A surface that mixes charged side chains, exposed hydrocarbon and free backbone groups poses a problem of matching: a binder must cover the nonpolar parts while replacing the water it strips from the polar ones. The site considered here, on a bacterial ABM domain-containing protein, spanned helix, strand and loop, and the binder was a nanobody. All structures and binding outcomes below came from computation, and none was measured.

Target sequence: MSPPSPPCYAVIFVSKQSAQKDGYEETAEHMLELAKRQPGFLDVLSVRGENGTGITISYWTDEKAIKAWKDQPEHQQARWQGRTKWYEGYSVQIVKVERAYSL

Starting nanobody: EVQVVESGGGLVQPGGSLRLSCAASGFTSSSGILSIGWYRQAPGNQHERVAIIGYGGGAVYPDSVKGRFTISRDNAKNTGYLQMNSLKSEDTAVYYCATRTASGPFGSKKYWGQGTQVTVSS

This is the structural model for those sequences.
């Protein structure tokens, strides 16, 4: 797994999934299609553990692109569903990738 | 099975140009390719990514090639390109293309080509 090399930015989303899963996968696929078309989108990685903990890391050219994606209306609606239905909790970190290397 | 094939490498004089192509095929996802990246490795060095482009055209370059290399993609053909201008001897390396494709709704998988040699020599 090779992350994008700098210079770039990442959004680290760590979540704990609730028991309410209806519509989650369909919405996640739709959000992937929207995100990949956003200005400045570079890449995304996502995993979900057996205990319901999930990590999604998206990579962007700049912070302006991250803000634009945050403000995108369909993404805002999906985020609301996440807050009220799909997640018991989550955290978000926005980071600048200063160095990267891979095997 | 997804396959990634590079082409366009060769021998060129300093100051010259080359255009590399990266063709991807064999994927079954309707999402297609998320990102296309170009990497290089010279003997004795670690891999260096020299460009990455997202589906929508956003691209990032390290300082070593910025202004000289331009990555582009044709989403209809699932093909990426690396235009390399003002080549220097230190650009000599094997160049690899890698694609990241969706692997279900929550995952992605990276596929590598076999590499193409670029040699910049007088």
């Amino acid at each position: 797994m090779s992350p994008p090399s700098p210079p770039c930015y990442a959004v680290i989303f760590v979540s704990k999934q609730s028991a309410q899963k209806d519509g989650y996968e369909e919405t996640a696929e739709h959000m992937l299609e929207l995100a990949k078309r956003q200005p400045g989108f570079l890449d995304v990685l996502s995993v979900r553990g057996e205990n319901g903990t999930g990590i999604t890391i998206s990579y962007w050219t700049d912070e302006k692109a991250i803000k634009a994606w945050k403000d995108q209306p369909e993404h805002q609606q999906a985020r609301w569903q996440g807050r009220t239905k799909w997640y018991e909790g989550y955290s978000v970190q926005i980071v600048k990738v200063e160095r990267a290397y891979s095997l | 099975e997804v396959q990634v094939v590079e082409s366009g490498g060769g021998l060129v004089q300093p100051g010259g140009s080359l255009r590399l192509s990266c063709a991807a095929s064999g994927f079954t996802s309707s999402s297609g390719i998320l990102s296309i990246g170009w990497y290089r490795q010279a003997p004795g060095n670690q891999h260096e990514r020299v460009a990455i482009i997202g589906y929508g055209g956003g691209a990032v370059y390290p300082d070593s090639v910025k202004g000289r290399f331009t990555i582009s993609r044709d989403n209809a053909k699932n093909t990426g390109y690396l235009q390399m201008n003002s080549l220097k001897s230190e650009d000599t390396a094997v160049y690899y293309c890698a694609t990241r494709t969706a692997s279900g709704p929550f995952g992605s998988k990276k596929y590598w080509g076999q590499g193409t040699q670029v040699t910049v020599s007088s």

Residues were numbered sequentially along each chain, without an antibody numbering scheme. Each step altered the parent, meaning the best nanobody so far.

Glycine in place of Ser108, in the CDR3 loop, was predicted to impair binding. Neither version could be placed reliably on the target, so no contact explained the difference.

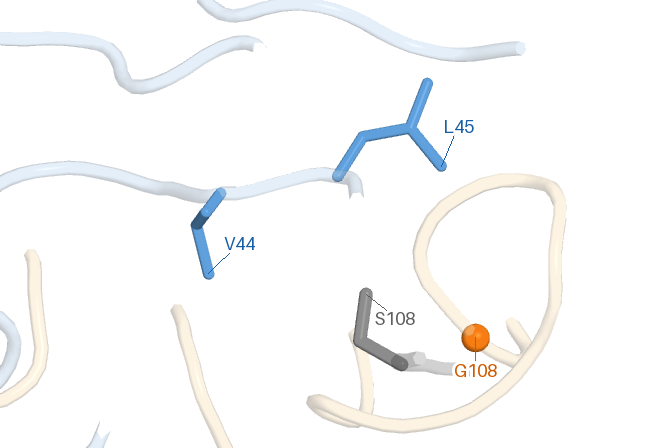
Glycine (orange) in place of Ser108 (gray), with target Val44 and Leu45 (blue). Throughout, dashed lines are the polar contacts of just the one model drawn; the discussion ignores those that don't recur across predictions.

Arginines in place of Tyr55 and Gly56, in CDR2, lowered predicted affinity. The binding geometry remained uncertain, and the two changes could not be judged separately.

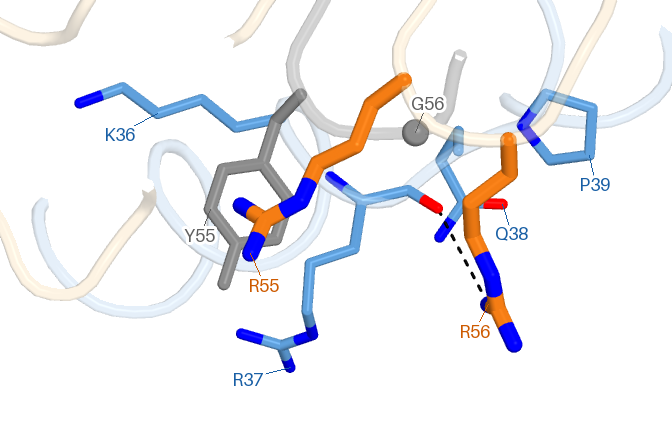
Arginines in place of Tyr55 and Gly56, with target Lys36 to Pro39.

With valine in place of Phe106, in CDR3, predicted affinity was lower. Losing the large aromatic surface may have mattered, but no dependable complex was available to show it.

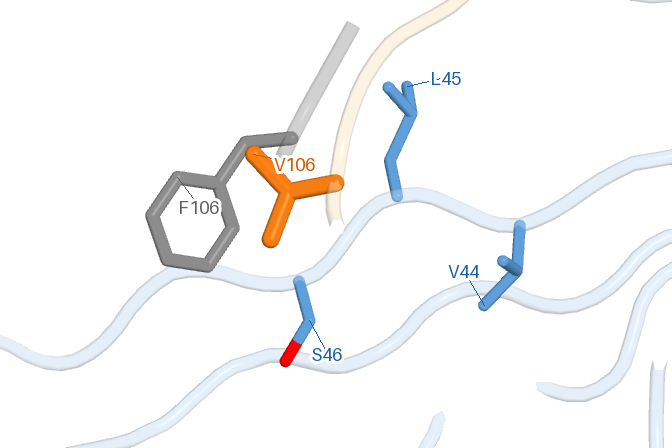
Valine in place of Phe106, with the old binder overlaid on the new pose and target Val44 to Ser46.

Threonine in place of Lys110, in CDR3, was predicted to improve binding and was carried forward. The nanobody now had a defined placement, although Thr110 made no consistent contact with the target. Any benefit from removing the long, charged side chain was presumably indirect.

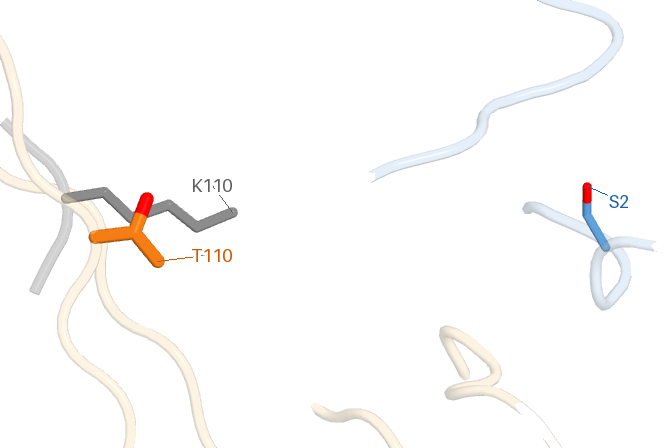
Threonine in place of Lys110, with target Ser2.

Isoleucine in place of Val60, in CDR2, reduced predicted affinity. Valine had rested against target Leu42 and Thr61. With one more carbon the placement became uncertain, suggesting little spare room.

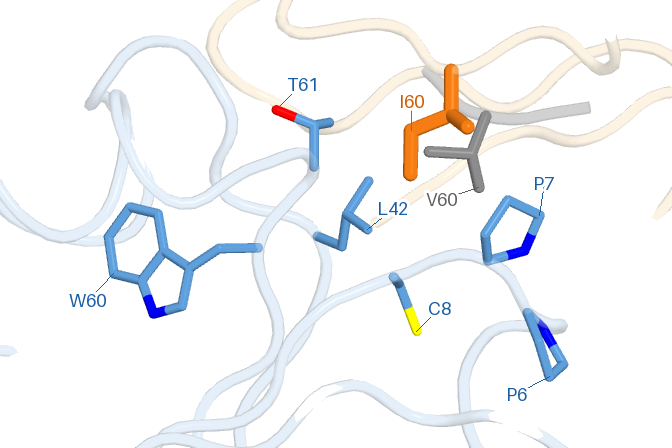
Isoleucine in place of Val60, with target Pro7, Leu42 and Thr61.

Threonine in place of neighboring Ala59 was predicted to impair binding severely. Alanine had only grazed target Leu42 and Thr61, and the variant lacked a settled orientation. A branched, polar group may have fitted poorly there.

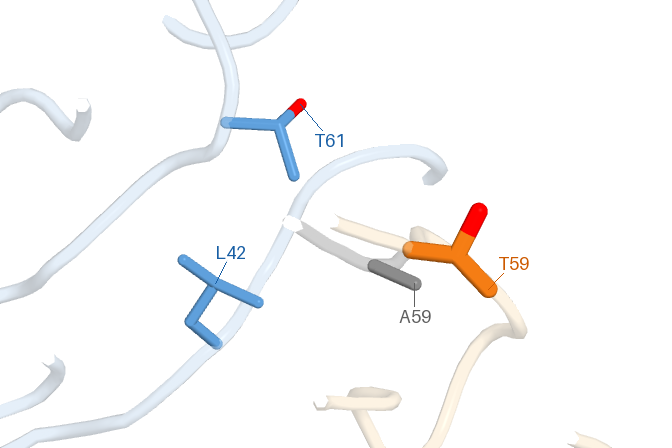
Threonine in place of Ala59, with target Leu42 and Thr61.

Isoleucine in place of Ser35, in CDR1, gave much lower predicted affinity. Serine had hydrogen-bonded to Asp43 on the target's strand. Isoleucine could offer that carboxylate only hydrocarbon, and no reliable complex emerged.

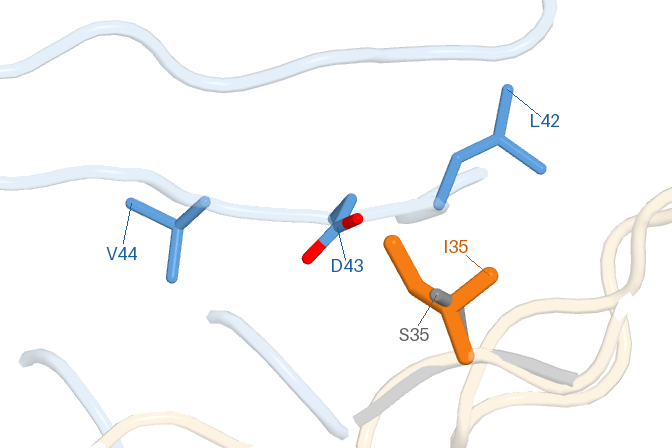
Isoleucine in place of Ser35, overlaid on the earlier design's pose, with target Leu42 to Val44.

Phenylalanine in place of Tyr61 (CDR2), together with isoleucine in place of Pro105 (CDR3), raised predicted affinity, and both entered the parent. Either ring at position 61 merely brushed target Pro6 and Pro7. Proline had skimmed target Glu29 and Ser46, whereas Ile105 lay against Ala28 and Glu29 of the helix, and binder Phe106 gained contact with strand residues Ser46 and Val47. Closer CDR3 packing was a plausible cause, though neither change was tested alone.

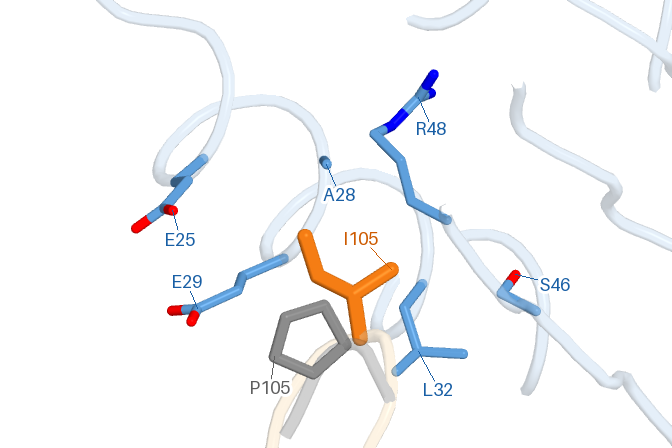
Isoleucine in place of Pro105, with target Ala28, Glu29, Leu32 and Ser46.

With serine in place of Arg100, in CDR3, predicted affinity fell sharply. Arginine had touched target Met1, formed a salt bridge with Asp43 and hydrogen-bonded to the Val44 backbone. Serine managed only a hydrogen bond to Asp43, and binder Phe106 lost target Val47 and Arg48. New contacts elsewhere evidently did not compensate.

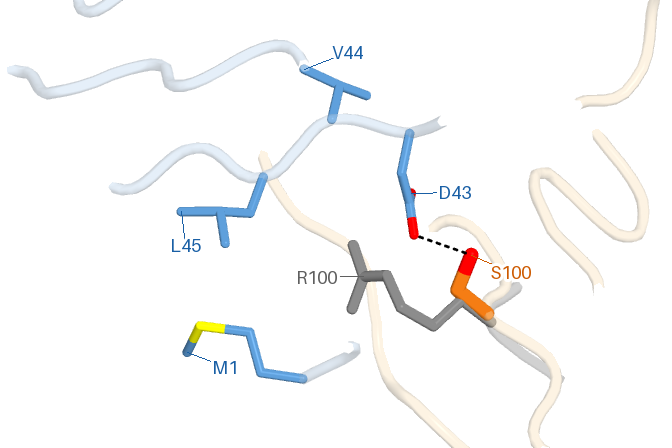
Serine in place of Arg100, with target Met1, Asp43 and Val44.

Alanine in place of Ser35 was predicted to impair binding greatly. It removed the hydroxyl that had bonded to target Asp43 and left the placement uncertain. Since small and large nonpolar residues both fared badly, the missing hydrogen bond seemed a better explanation than crowding.

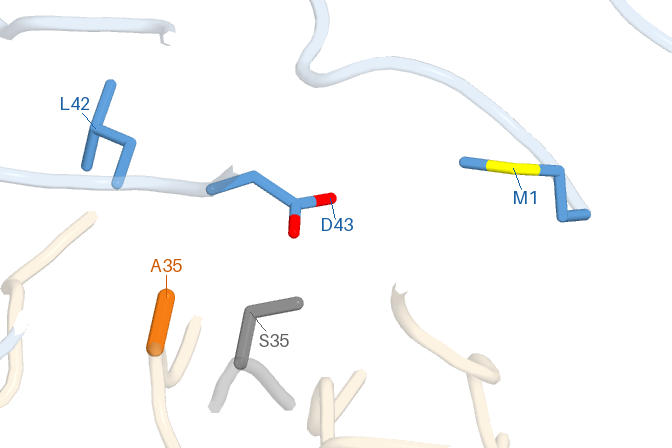
Alanine in place of Ser35, with target Met1, Leu42 and Asp43.

Proline in place of Leu34, in CDR1, made predicted affinity far lower. Leucine had lain against target Lys36, and the variant had no dependable orientation. Proline, shorter and lacking a backbone NH, may have both removed that contact and distorted the chain beside binder Ser35.

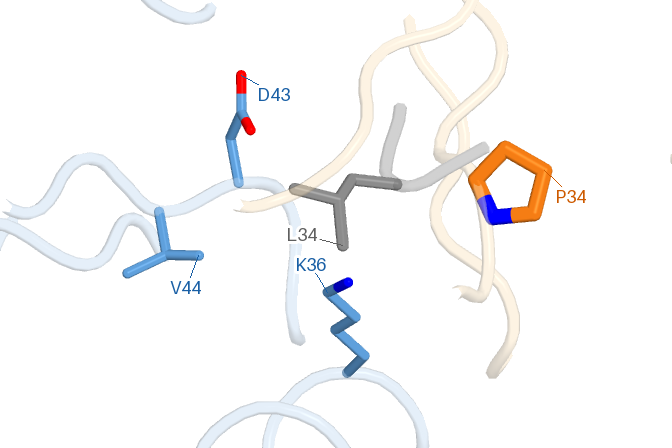
Proline in place of Leu34, with target Lys36, Asp43 and Val44.

Glutamine in place of Tyr55 brought a large drop in predicted affinity. Tyrosine had covered Lys36 and Arg37 on the target's helix, and without it the complex was poorly defined. An aromatic face probably suited these long, cationic side chains better than a flexible amide did.

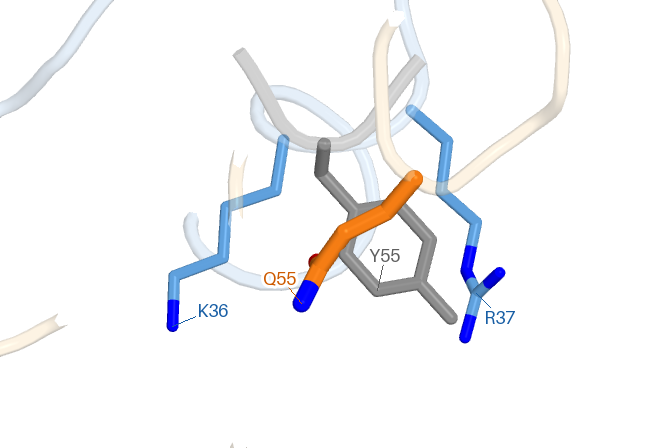
Glutamine in place of Tyr55, with target Lys36 and Arg37.

Arginine in place of Gly104, in CDR3, was predicted to impair binding markedly. Glycine had scarcely reached target Leu32. Arginine met target Glu29 without forming a salt bridge, while binder Ile105 lost its contact with that residue, suggesting competition for the same space.

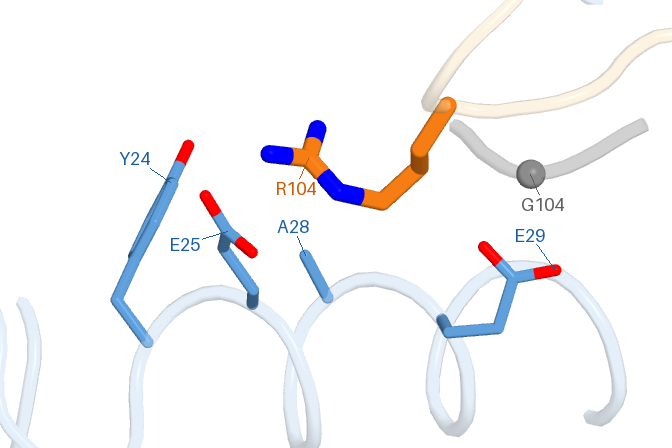
Arginine in place of Gly104, with target Tyr24, Glu25, Ala28 and Glu29.

Glutamine in place of Val60, combined with serine in place of Thr110, left predicted affinity much lower. Valine had contacted target Leu42 and Thr61, Thr110 had no regular partner, and the variant could not be placed reliably. A polar amide may have suited the leucine poorly, but either change could have contributed.

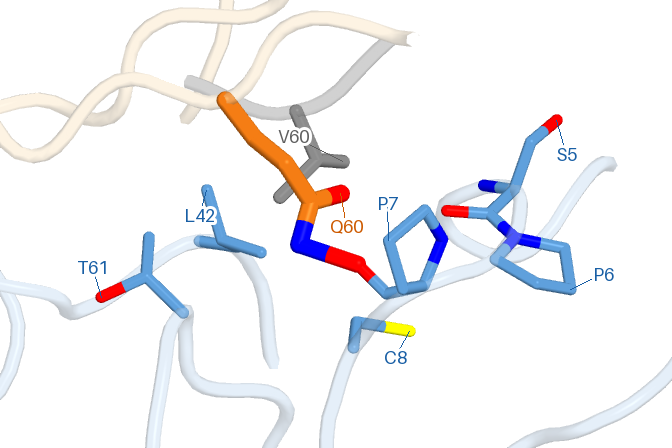
Glutamine in place of Val60, with target Pro7, Leu42 and Thr61.

Asparagine in place of Ile52 (CDR2) and arginine in place of Gly107 (CDR3) were together predicted to improve binding, and both were kept. Asn52 touched target Pro4 as isoleucine had, and neither residue at 107 engaged the target consistently. Binder Ile105 gained contact with target Ser46, hinting at a loop adjustment that could not be assigned to either change.

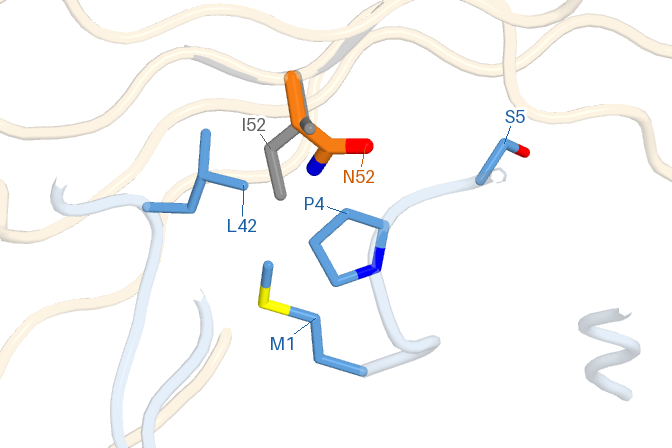
Asparagine in place of Ile52, with target Met1, Pro4, Ser5 and Leu42.

With alanine in place of Gly56 and tyrosine in place of Gly58, both in CDR2, predicted affinity was far lower. The glycines had made only glancing contacts. Ala56 now met target Arg37, and Tyr58 met Pro39 and Gly40. Despite these and other gains, binder Arg100 lost its bond to the target's Val44 backbone, Leu34 lost target Lys36, and Ile105 lost target Ser46. Added bulk at the edge may have shifted the central contacts.

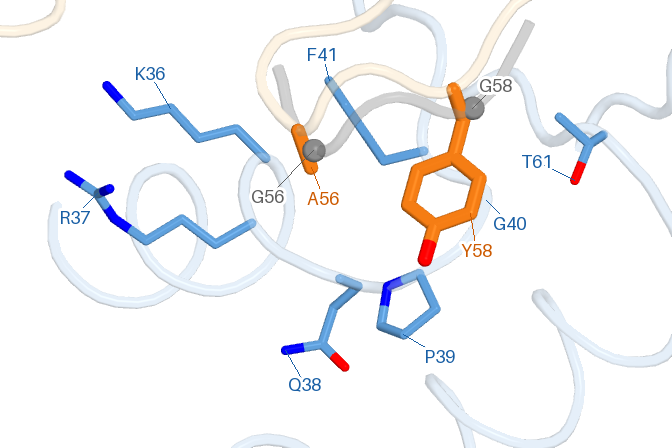
Alanine in place of Gly56 and tyrosine in place of Gly58, with target Arg37, Pro39 and Gly40.

Threonine in place of Ser108 gave higher predicted affinity and was retained. Serine had made no lasting contact, whereas threonine lightly touched target Val44 and Leu45, and binder Ile105 also reached Val44. The added methyl group may have helped seat CDR3 on this nonpolar stretch, consistent with the earlier result for glycine.

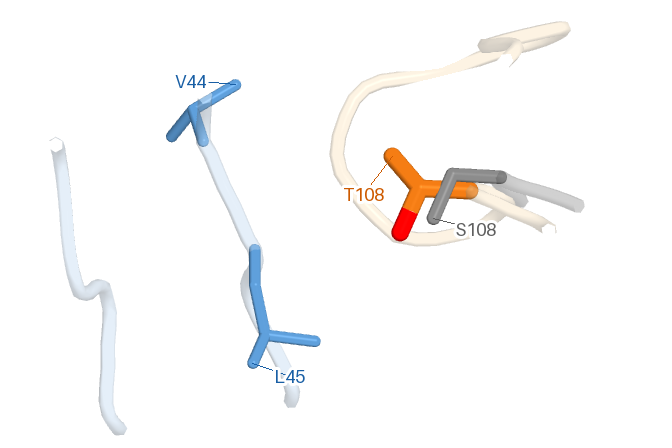
Threonine in place of Ser108, with target Val44 and Leu45.

Lysine in place of Arg100 was predicted to impair binding severely. It kept the salt bridge to target Asp43 but lost the hydrogen bond to the Val44 backbone, and binder Ile105 also parted from Val44. Charge alone thus appeared insufficient: arginine's broad guanidinium group had served two partners at once.

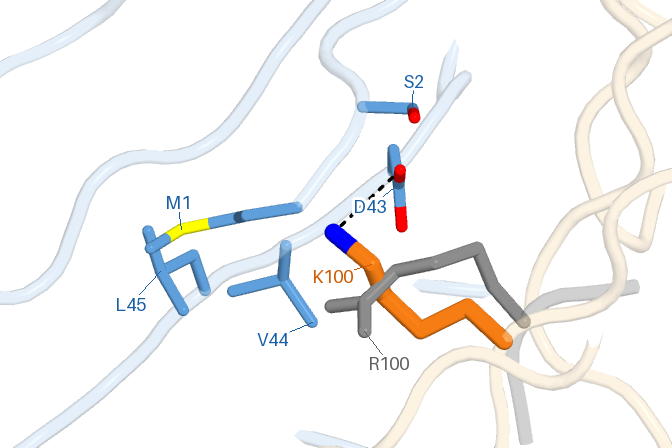
Lysine in place of Arg100, with target Asp43, Val44 and Leu45.

The best design carried Asn52, Phe61, Ile105, Arg107, Thr108 and Thr110. Its complex was modelled with confidence, and its predicted affinity was far higher than that of the starting nanobody.

Final nanobody: EVQVVESGGGLVQPGGSLRLSCAASGFTSSSGILSIGWYRQAPGNQHERVANIGYGGGAVFPDSVKGRFTISRDNAKNTGYLQMNSLKSEDTAVYYCATRTASGIFRTKTYWGQGTQVTVSS

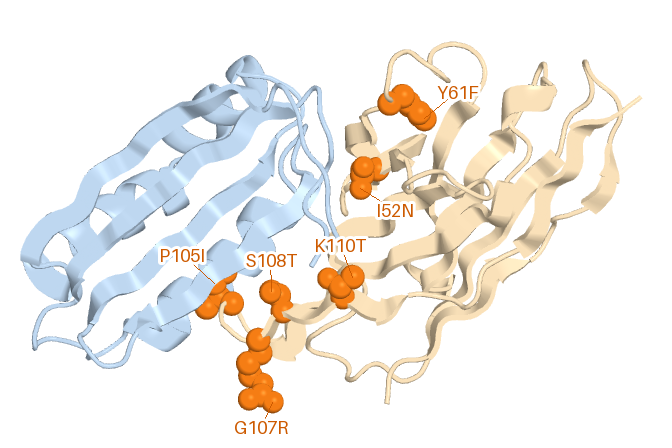
The final complex, with the target pale blue, the binder pale orange and side chains differing from the start as orange spheres.

The predictions favored a polar center flanked by nonpolar packing. At the center, target Asp43 called for a hydroxyl at binder position 35 and an arginine at 100 that also reached the Val44 backbone. On one flank, a branched hydrocarbon at 105 bridged the target's helix (Glu29, Leu32) and strand (Val44, Ser46), while an aromatic ring at 106 covered target Tyr24 and Ser46 to Arg48. On the other, binder Leu34 and Tyr55 lay against target Lys36, and compact Val60 fitted target Leu42 and Thr61. Framework residues His47 and Arg49, never varied, added contacts with target Ser102 and Ser5, respectively.

Threonine was preferred at 108 and 110 despite little direct contact. The predictions disfavored proline at 34, extra bulk at 59, 60, 104 or the glycine pair at 56 and 58, and changes that gave up the hydrogen bonds to target Asp43 and Val44, even when new contacts formed elsewhere.